Varying a nanobody against a ParE-like toxin domain

The nanobody followed here covered a mixed surface on a bacterial ParE-like toxin domain-containing protein. Hydrophobic side chains from the target's strands and C-terminal helix formed part of it, bordered by acidic residues on a loop and on a helix near the N-terminus. None of these binders was made or assayed, so every structure and outcome is a computed prediction.

Target sequence: MKHYTSSDFWELYWKLPIEIRELADKNYELLKENPRHPSIRLKRIEELWSARVGQNYRVIGIDAPDGIQWIWIGSHADYDKFIA

Starting nanobody: QVQLVESGGGLVQPGGSLRLSCAASGFRFGLSVMNWVRQPPGKGLEWVSGIGLISSETTYADSVEGRFTIIRDNDKKMVYLQMTSLKTEDTAVYYCAKDKKYTGYITRDPSGLVSEGQGTQVTVSS

Co-folded model of the target and the binder:
């Protein structure tokens, strides 16, 4: 399973607190090693993918031919606005 | 249900300016790449411009680059097209459009887009 990131994802990423950016980087390495790592909580919601970055942050992805393209990262509160 | 409502068109002289608006509802607007397409008289749809999720990624057809600016307001669920230096060739019905499915990138092909609104007529004539 391959992972891709959009330019929108990176723009959102750089707006995050440094602690969250570091946690996102760590989680990305964990995800590449084991997509089922318990801390990641990778799941599918309709046509979207979701994963956690700590307790209060989330990432959203879409299908790519051989994996997932991550298009959004942000707070759990903002995530709930998209998923609700 | 997806709703896209275009407005702001009109009659303008060559070299003039207009700002088109698109009010969006019924879908996850903040996760959608948004586009403008247009249909010149007697022709098929052509892609004009696209914008990524948070407004920093914009692309334009060669014929409008440098003259048109696409803008989005995620809080108001609005997309705009600021048009300047208008030419008679810009005469068309303009439609706001979203991807048929979430793609995460701006496509330049109208066949992958949903343009559900009535459109707004832009006429550039002396």
């Amino acid at each position: 399973m391959k992972h891709y990131t959009s330019s929108d994802f990176w723009e959102l990423y750089w707006k995050l607190p440094i602690e969250i950016r570091e946690l996102a980087d760590k989680n990305y390495e964990l995800l590449k090693e084991n997509p089922r790592h318990p801390s990641i909580r990778l799941k599918r919601i309709e046509e979207l993918w979701s994963a956690r970055v700590g307790q209060n942050y989330r990432v959203i992805g879409i299908d790519a031919p051989d994996g997932i393209q991550w298009i959004w990262i942000g707070s759990h509160a903002d995530y709930d606005k998209f998923i609700a | 249900q997806v709703q896209l409502v275009e407005s702001g068109g009109g009659l303008v002289q060559p070299g003039g300016s207009l700002r088109l608006s698109c009010a969006a509802s019924g879908f996850r607007f903040g996760l959608s790449v948004m586009n403008w397409v247009r249909q010149p008289p007697g022709k098929g749809l052509e892609w004009v411009s696209g914008i990524g999720l948070i407004s920093s990624e914009t692309t334009y057809a060669d014929s409008v680059e440098g003259r048109f600016t696409i803008i989005r307001d995620n809080d108001k669920k609005m997309v705009y097209l600021q048009m300047t230096s208008l030419k008679t060739e810009d005469t068309a019905v303009y439609y706001c459009a979203k991807d048929k499915k979430y793609t995460g990138y701006i496509t330049r092909d109208p066949s992958g887009l949903v343009s559900e609104g009535q459109g707004t007529q832009v006429t550039v004539s002396s």

Each step made one or two substitutions in the template, meaning the best design so far. Substitutions were always in the binder.

Step 1 combined R28L and Y102T. R28 had formed a salt bridge with target E46 and a hydrogen bond to the backbone of target F82, while Y102 lay against target E47 and L48. The pair was predicted to weaken binding and was dropped. The variant could not be placed reliably on the target, so neither substitution could be singled out as the cause.

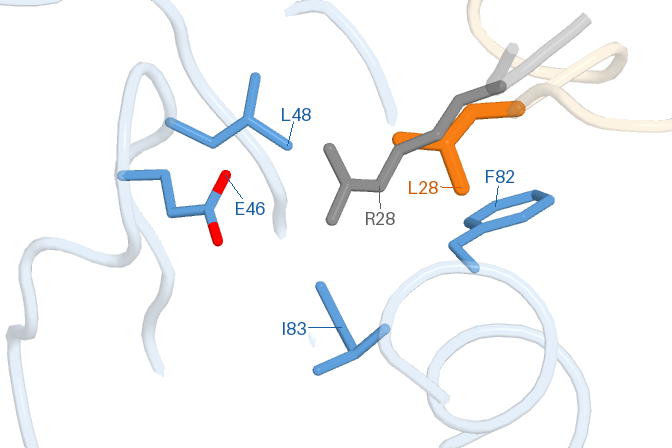
R28L near target E46, L48, F82 and I83, with the old side chain in gray, the new one in orange and target residues in blue. Throughout, dashed lines are the polar contacts of just the one model drawn; a bond that most other predictions lack is treated as absent in the text.

Step 2 paired Y102L with G104A. Y102 rested on target E47 and L48, and G104 only grazed target S6, I62, Q69 and I71. The change was computed to be favorable, and both substitutions entered the template. L102 now met target E47 and I62, and A104 sat against target Q69. Leucine may have suited the aliphatic I62, and alanine's methyl group may have filled a small gap, but their contributions were not separated.

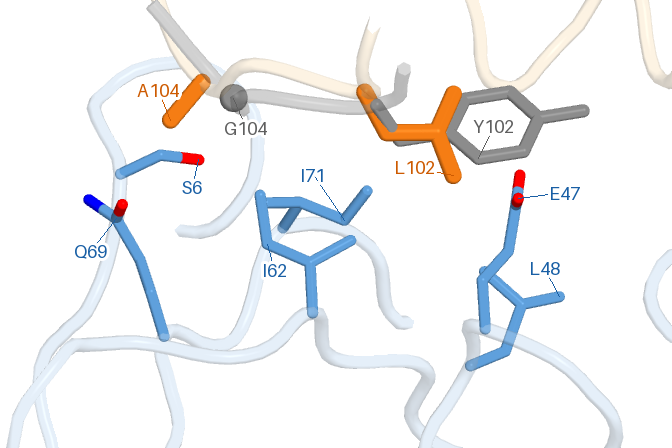
Y102L and G104A with target S6, E47, L48, I62, Q69 and I71.

Step 3 tried L53Q. L53 lay against target D8 and I71, and its backbone made a hydrogen bond to D8. The variant was predicted to bind worse, so leucine stayed. No dependable bound arrangement emerged. Glutamine keeps the same backbone groups, so the likelier problem was a polar amide beside the hydrophobic I71.

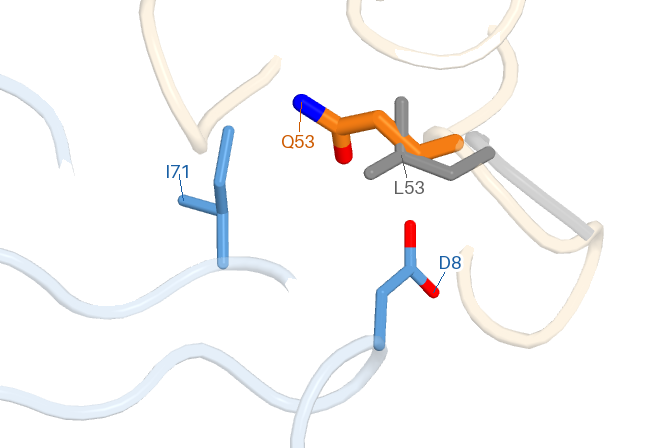
L53Q beside target D8 and I71.

Step 4 introduced T103D, at a threonine that only brushed target I62. This was predicted to be severely damaging and was discarded. The complex was too uncertain to interpret, but a carboxylate may have been costly near a hydrophobic residue on a surface already rich in acids. A position with little direct contact can still restrict what fits there.

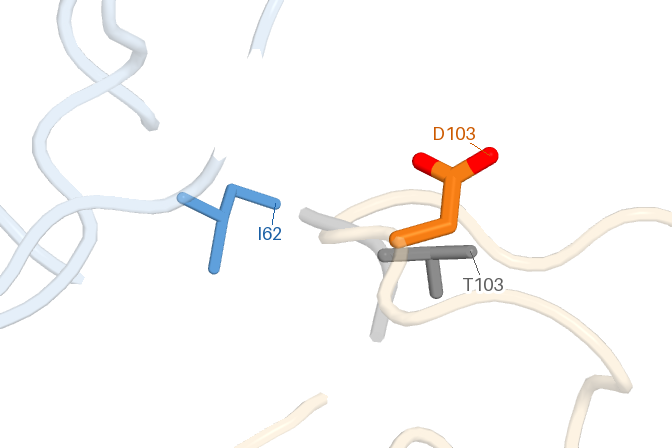
T103D next to target I62.

Step 5 joined R28K to L31F. In the template, R28 paired with target E46, touched L48 and F82, and hydrogen-bonded to the F82 backbone. L31 sat on target I60, W72 and F82. Together the substitutions were predicted to diminish binding, and the template stood. K28 kept the salt bridge and the L48 contact but lost F82, while F31 added target L48 and Y79. Elsewhere, binder I54 reached target D8, and binder K77 bonded to the backbone of target A84. These added contacts did not explain the result, and either substitution could have been responsible.

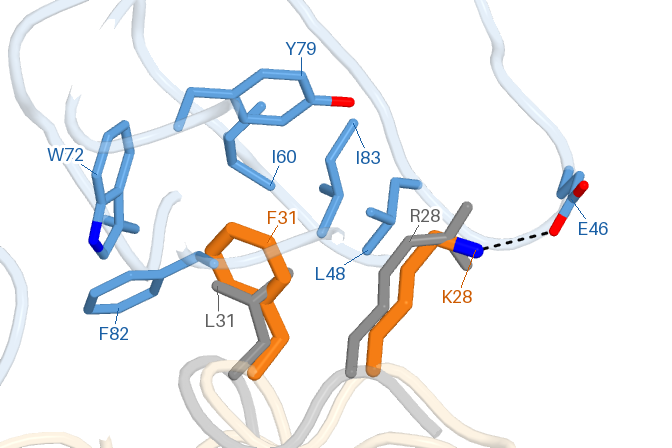
R28K and L31F among target E46, L48, I60, W72, Y79 and F82.

Step 6 made G30I and L53T. G30 lay just within reach of target F82, and L53 rested on target D8 and I71. The combination was computed to be strongly unfavorable and was set aside without a trustworthy model of the complex. Threonine may have been too short and polar to replace leucine, or isoleucine too bulky for the glycine site.

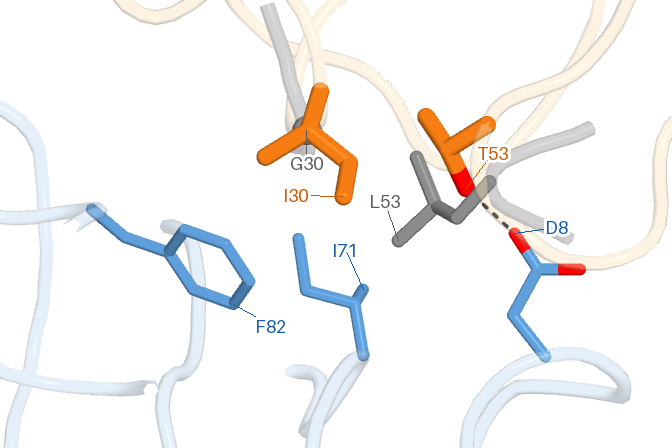
G30I and L53T with target D8, I71 and F82.

Step 7 tested L53Y, again replacing the leucine that contacted target D8 and I71. It was predicted to weaken binding, and leucine was retained. The new contacts could not be assigned. Taken with glutamine, the result suggested that this site preferred a nonpolar side chain of moderate size.

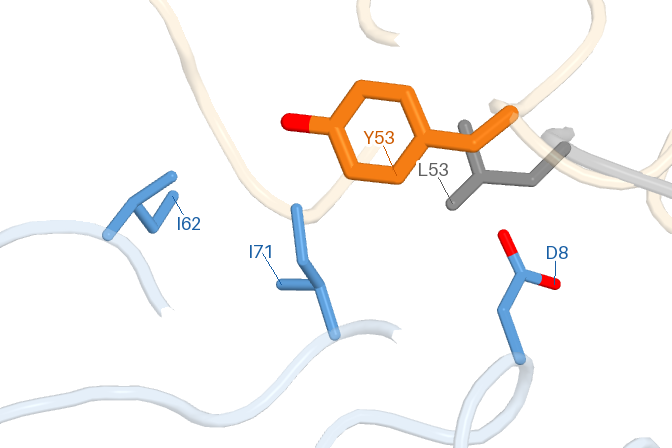
L53Y near target D8, I62 and I71.

Step 8 combined L31Y and S56L. L31 occupied the patch formed by target I60, W72 and F82, and S56 hydrogen-bonded to target E11. This variant was predicted to bind far worse and was not kept. Its placement was uncertain, but burying a tyrosine hydroxyl among hydrophobic residues and removing serine's hydrogen bond were both plausible costs.

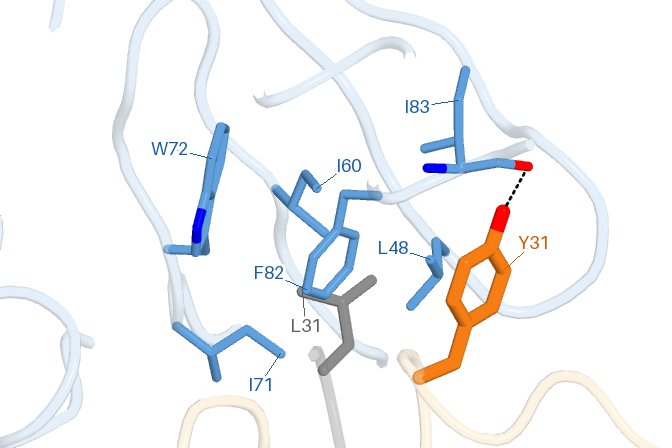
L31Y among target L48, I60, W72, F82 and I83.

Step 9 brought together L53W and T103Q. L53 leaned on target D8 and I71, whereas T103 scarcely met target I62. The pair was predicted to diminish binding sharply, leaving the template unchanged. No convincing complex was obtained. An oversized tryptophan would fit the earlier pattern at position 53, although Q103 may have shared the blame.

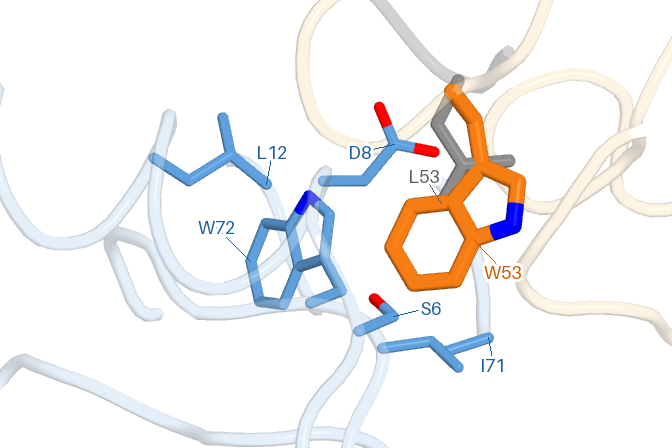
L53W laid onto the earlier design's pose, with target S6, D8, L12, I71 and W72.

Step 10 made R28F alone, replacing the arginine that paired with target E46, touched L48 and F82, and bonded to the F82 backbone. It was predicted to be tolerated, with essentially no change, and the template kept arginine. F28 lost both polar interactions but still lay against L48 and F82. Aromatic packing apparently made up the difference, suggesting that the salt bridge was replaceable.

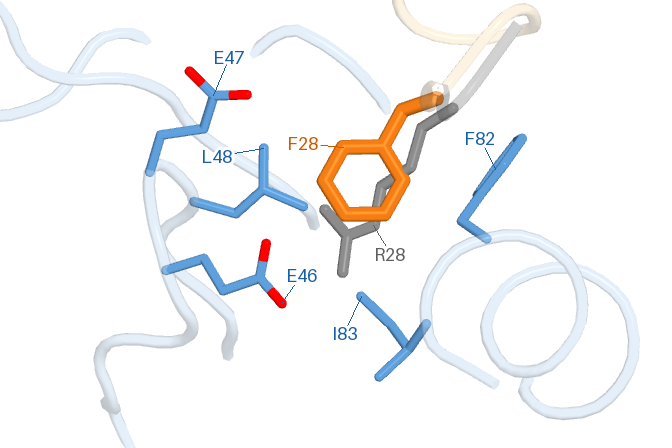
R28F beside target E46, E47, L48, F82 and I83.

Step 11 coupled G30K with L31Y. G30 skimmed target F82, and L31 contacted target I60, W72 and F82. The result was computed to be highly unfavorable and was rejected, with no reliable picture of the interface. Both variants carrying Y31 had now fared very poorly, which cast suspicion on its hydroxyl, but each also carried another substitution, here a long, charged lysine.

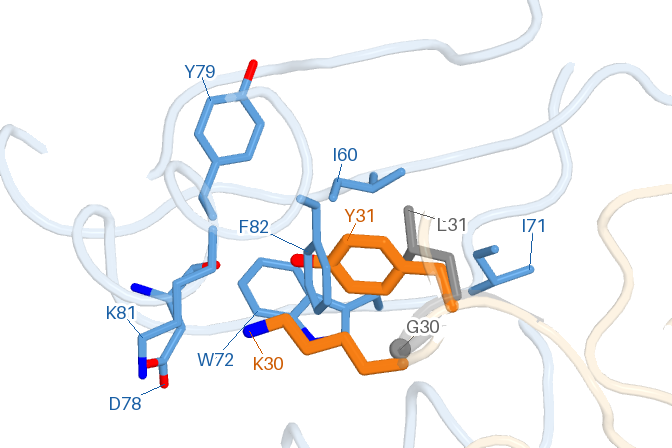
G30K and L31Y laid onto the earlier design's pose, with target I60, W72, D78, Y79, K81 and F82.

Step 12 tried I54T, where isoleucine lay against target E11 and L12. This was predicted to strengthen binding, and T54 joined the template. Threonine kept those contacts, settled against target D8, and hydrogen-bonded to it through both side chain and backbone. Binder R28 also gained a salt bridge with target E47. Threonine is branched like isoleucine but carries a hydroxyl, so it probably preserved the fit while giving the aspartate a polar partner.

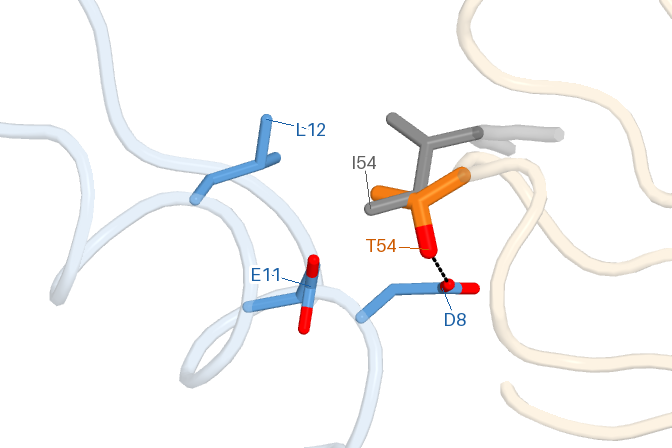
I54T with target D8, E11 and L12.

Step 13 combined G30A and L31F. G30 had only marginal contact with target F82, and L31 now touched target L48, I60, W72 and F82. The pair was predicted to be advantageous and was carried forward. A30 pressed against F82, and F31 held leucine's contacts while extending to target I83. Binder N74 also met F82. Binder R28 moved its hydrogen bond from the backbone of F82 to that of I83 and lay against that residue, giving up target E47 and L48. Fuller coverage of the hydrophobic patch was the likely benefit.

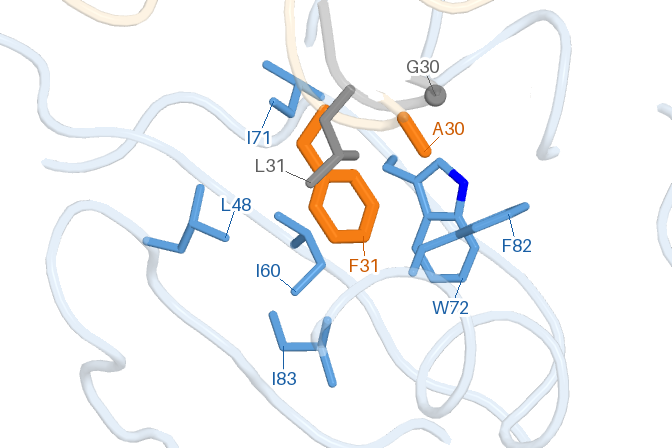
G30A and L31F among target L48, I60, W72, F82 and I83.

Step 14 made the reversal F31L while keeping A30. F31 had spanned target L48, I60, W72, F82 and I83. The variant was predicted to bind worse, so phenylalanine stayed. Leucine reached only I60, W72 and F82. Binder R28 shifted back toward target L48 and F82, binder N74 left F82, and binder D75 lost a salt bridge with target K81. This comparison isolated a benefit of F31, probably from filling the patch more completely. In hindsight, step 5 may have suffered from K28 or from the different residues around F31.

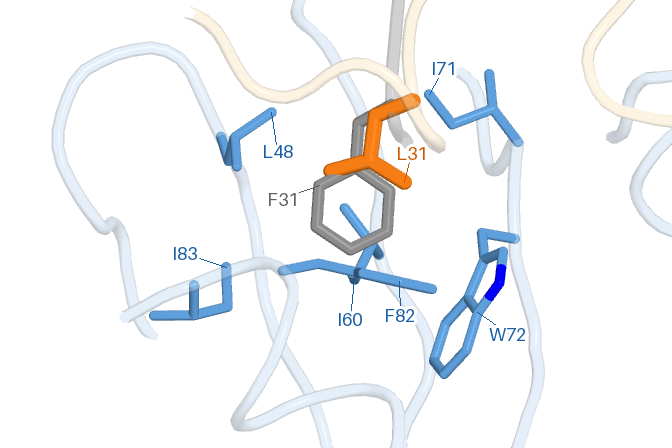
F31L with target L48, I60, W72, F82 and I83.

Step 15 paired F31L with T103S, changing the ring on that same patch and the threonine at the fringe of target I62. This was computed to be unfavorable, and neither was adopted. L31 again lost target L48 and I83, and the contacts of binder N74 and D75 again disappeared, although binder R28 regained target E47, L48 and the F82 backbone. S103 remained peripheral, so losing the ring seemed enough to explain the outcome.

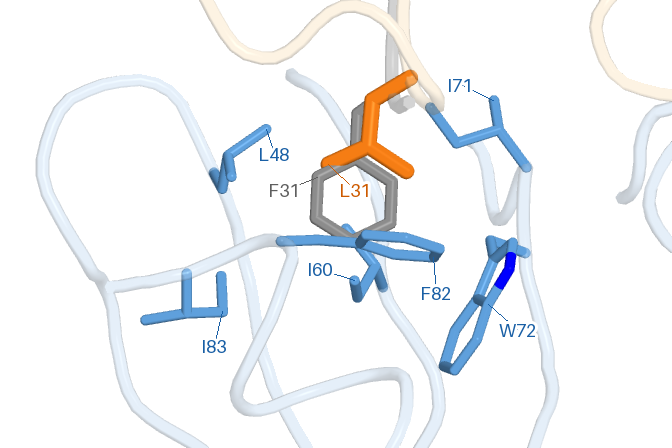
F31L near target L48, I60, I71, W72, F82 and I83.

Step 16 introduced G52S and S56N. G52 hardly reached target D8, and S56 hydrogen-bonded to target E11. The pair was predicted to boost binding and became part of the template. S52 formed a hydrogen bond to D8, while N56 bonded to the backbone of target S7 and rested against E11. Binder T54 lost a hydrogen bond to E11, but binder E57 no longer sat close to the like-charged D8. Better hydrogen bonding and less repulsion may both have helped, with neither substitution tested alone.

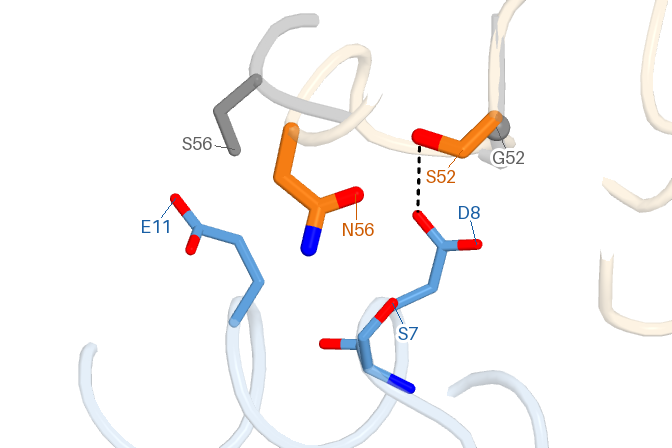
G52S and S56N beside target S7, D8 and E11.

Step 17 made S52R and S55H. S52 hydrogen-bonded to target D8, which S55 only brushed. The change was predicted to be very damaging, and both serines stayed. R52 lay against D8 and formed a salt bridge with it, while H55 found no lasting partner. Binder N56 traded its bond to the target S7 backbone for one to E11. The contacts alone did not explain so large a loss, though arginine's bulk may have disturbed a closely fitted polar network.

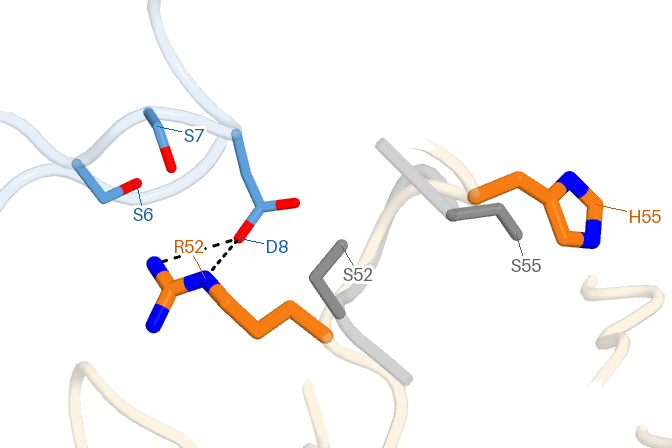
S52R and S55H near target S6, S7 and D8.

The best design overall came from step 16 and was predicted to bind far better than the start. It carried G30A, L31F, G52S, I54T, S56N, Y102L and G104A.

Final nanobody: QVQLVESGGGLVQPGGSLRLSCAASGFRFAFSVMNWVRQPPGKGLEWVSGISLTSNETTYADSVEGRFTIIRDNDKKMVYLQMTSLKTEDTAVYYCAKDKKLTAYITRDPSGLVSEGQGTQVTVSS

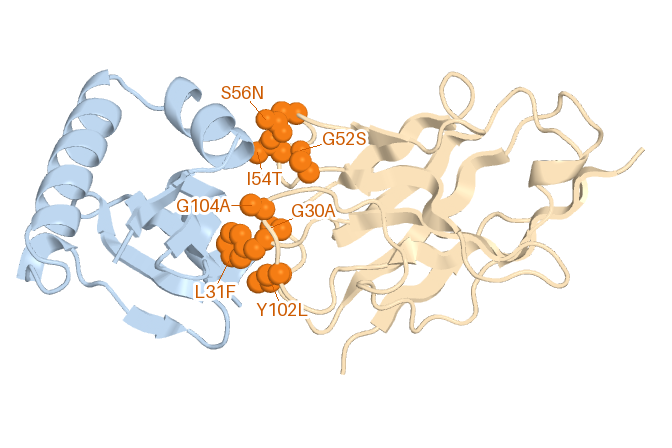
The whole final complex, with the target in pale blue, the binder in pale orange and side chains that differ from the start as orange spheres.

On the target's hydrophobic patch of L48, I60, W72, F82 and I83, the predictions favored phenylalanine at binder position 31, accompanied by a small alanine at 30. At the edge, binder R28 paired with target E46, though phenylalanine served about as well. Binder N74 and D75 added contacts with target F82 and K81, respectively. Binder L102 and A104 were favored as a pair, covering target E47, L48, I62 and Q69 with modest nonpolar side chains.

Along the target helix bearing S7, D8 and E11, the predictions favored compact, neutral hydrogen-bonding residues: threonine at binder position 54, and serine at 52 together with asparagine at 56, while binder E57 bonded to S7. Among these polar residues, position 53 did best as leucine against target D8 and I71.

The predictions argued most directly against aspartate at binder position 103, glutamine or tyrosine at 53, and a return to leucine at 31. Paired substitutions also cautioned, less conclusively, against large residues at 30, tyrosine at 31, threonine or tryptophan at 53, and arginine at 52 with histidine at 55. Acidic as this surface was, predicted binding benefited from close nonpolar packing and small polar side chains, and adding a positive charge was no guarantee of improvement.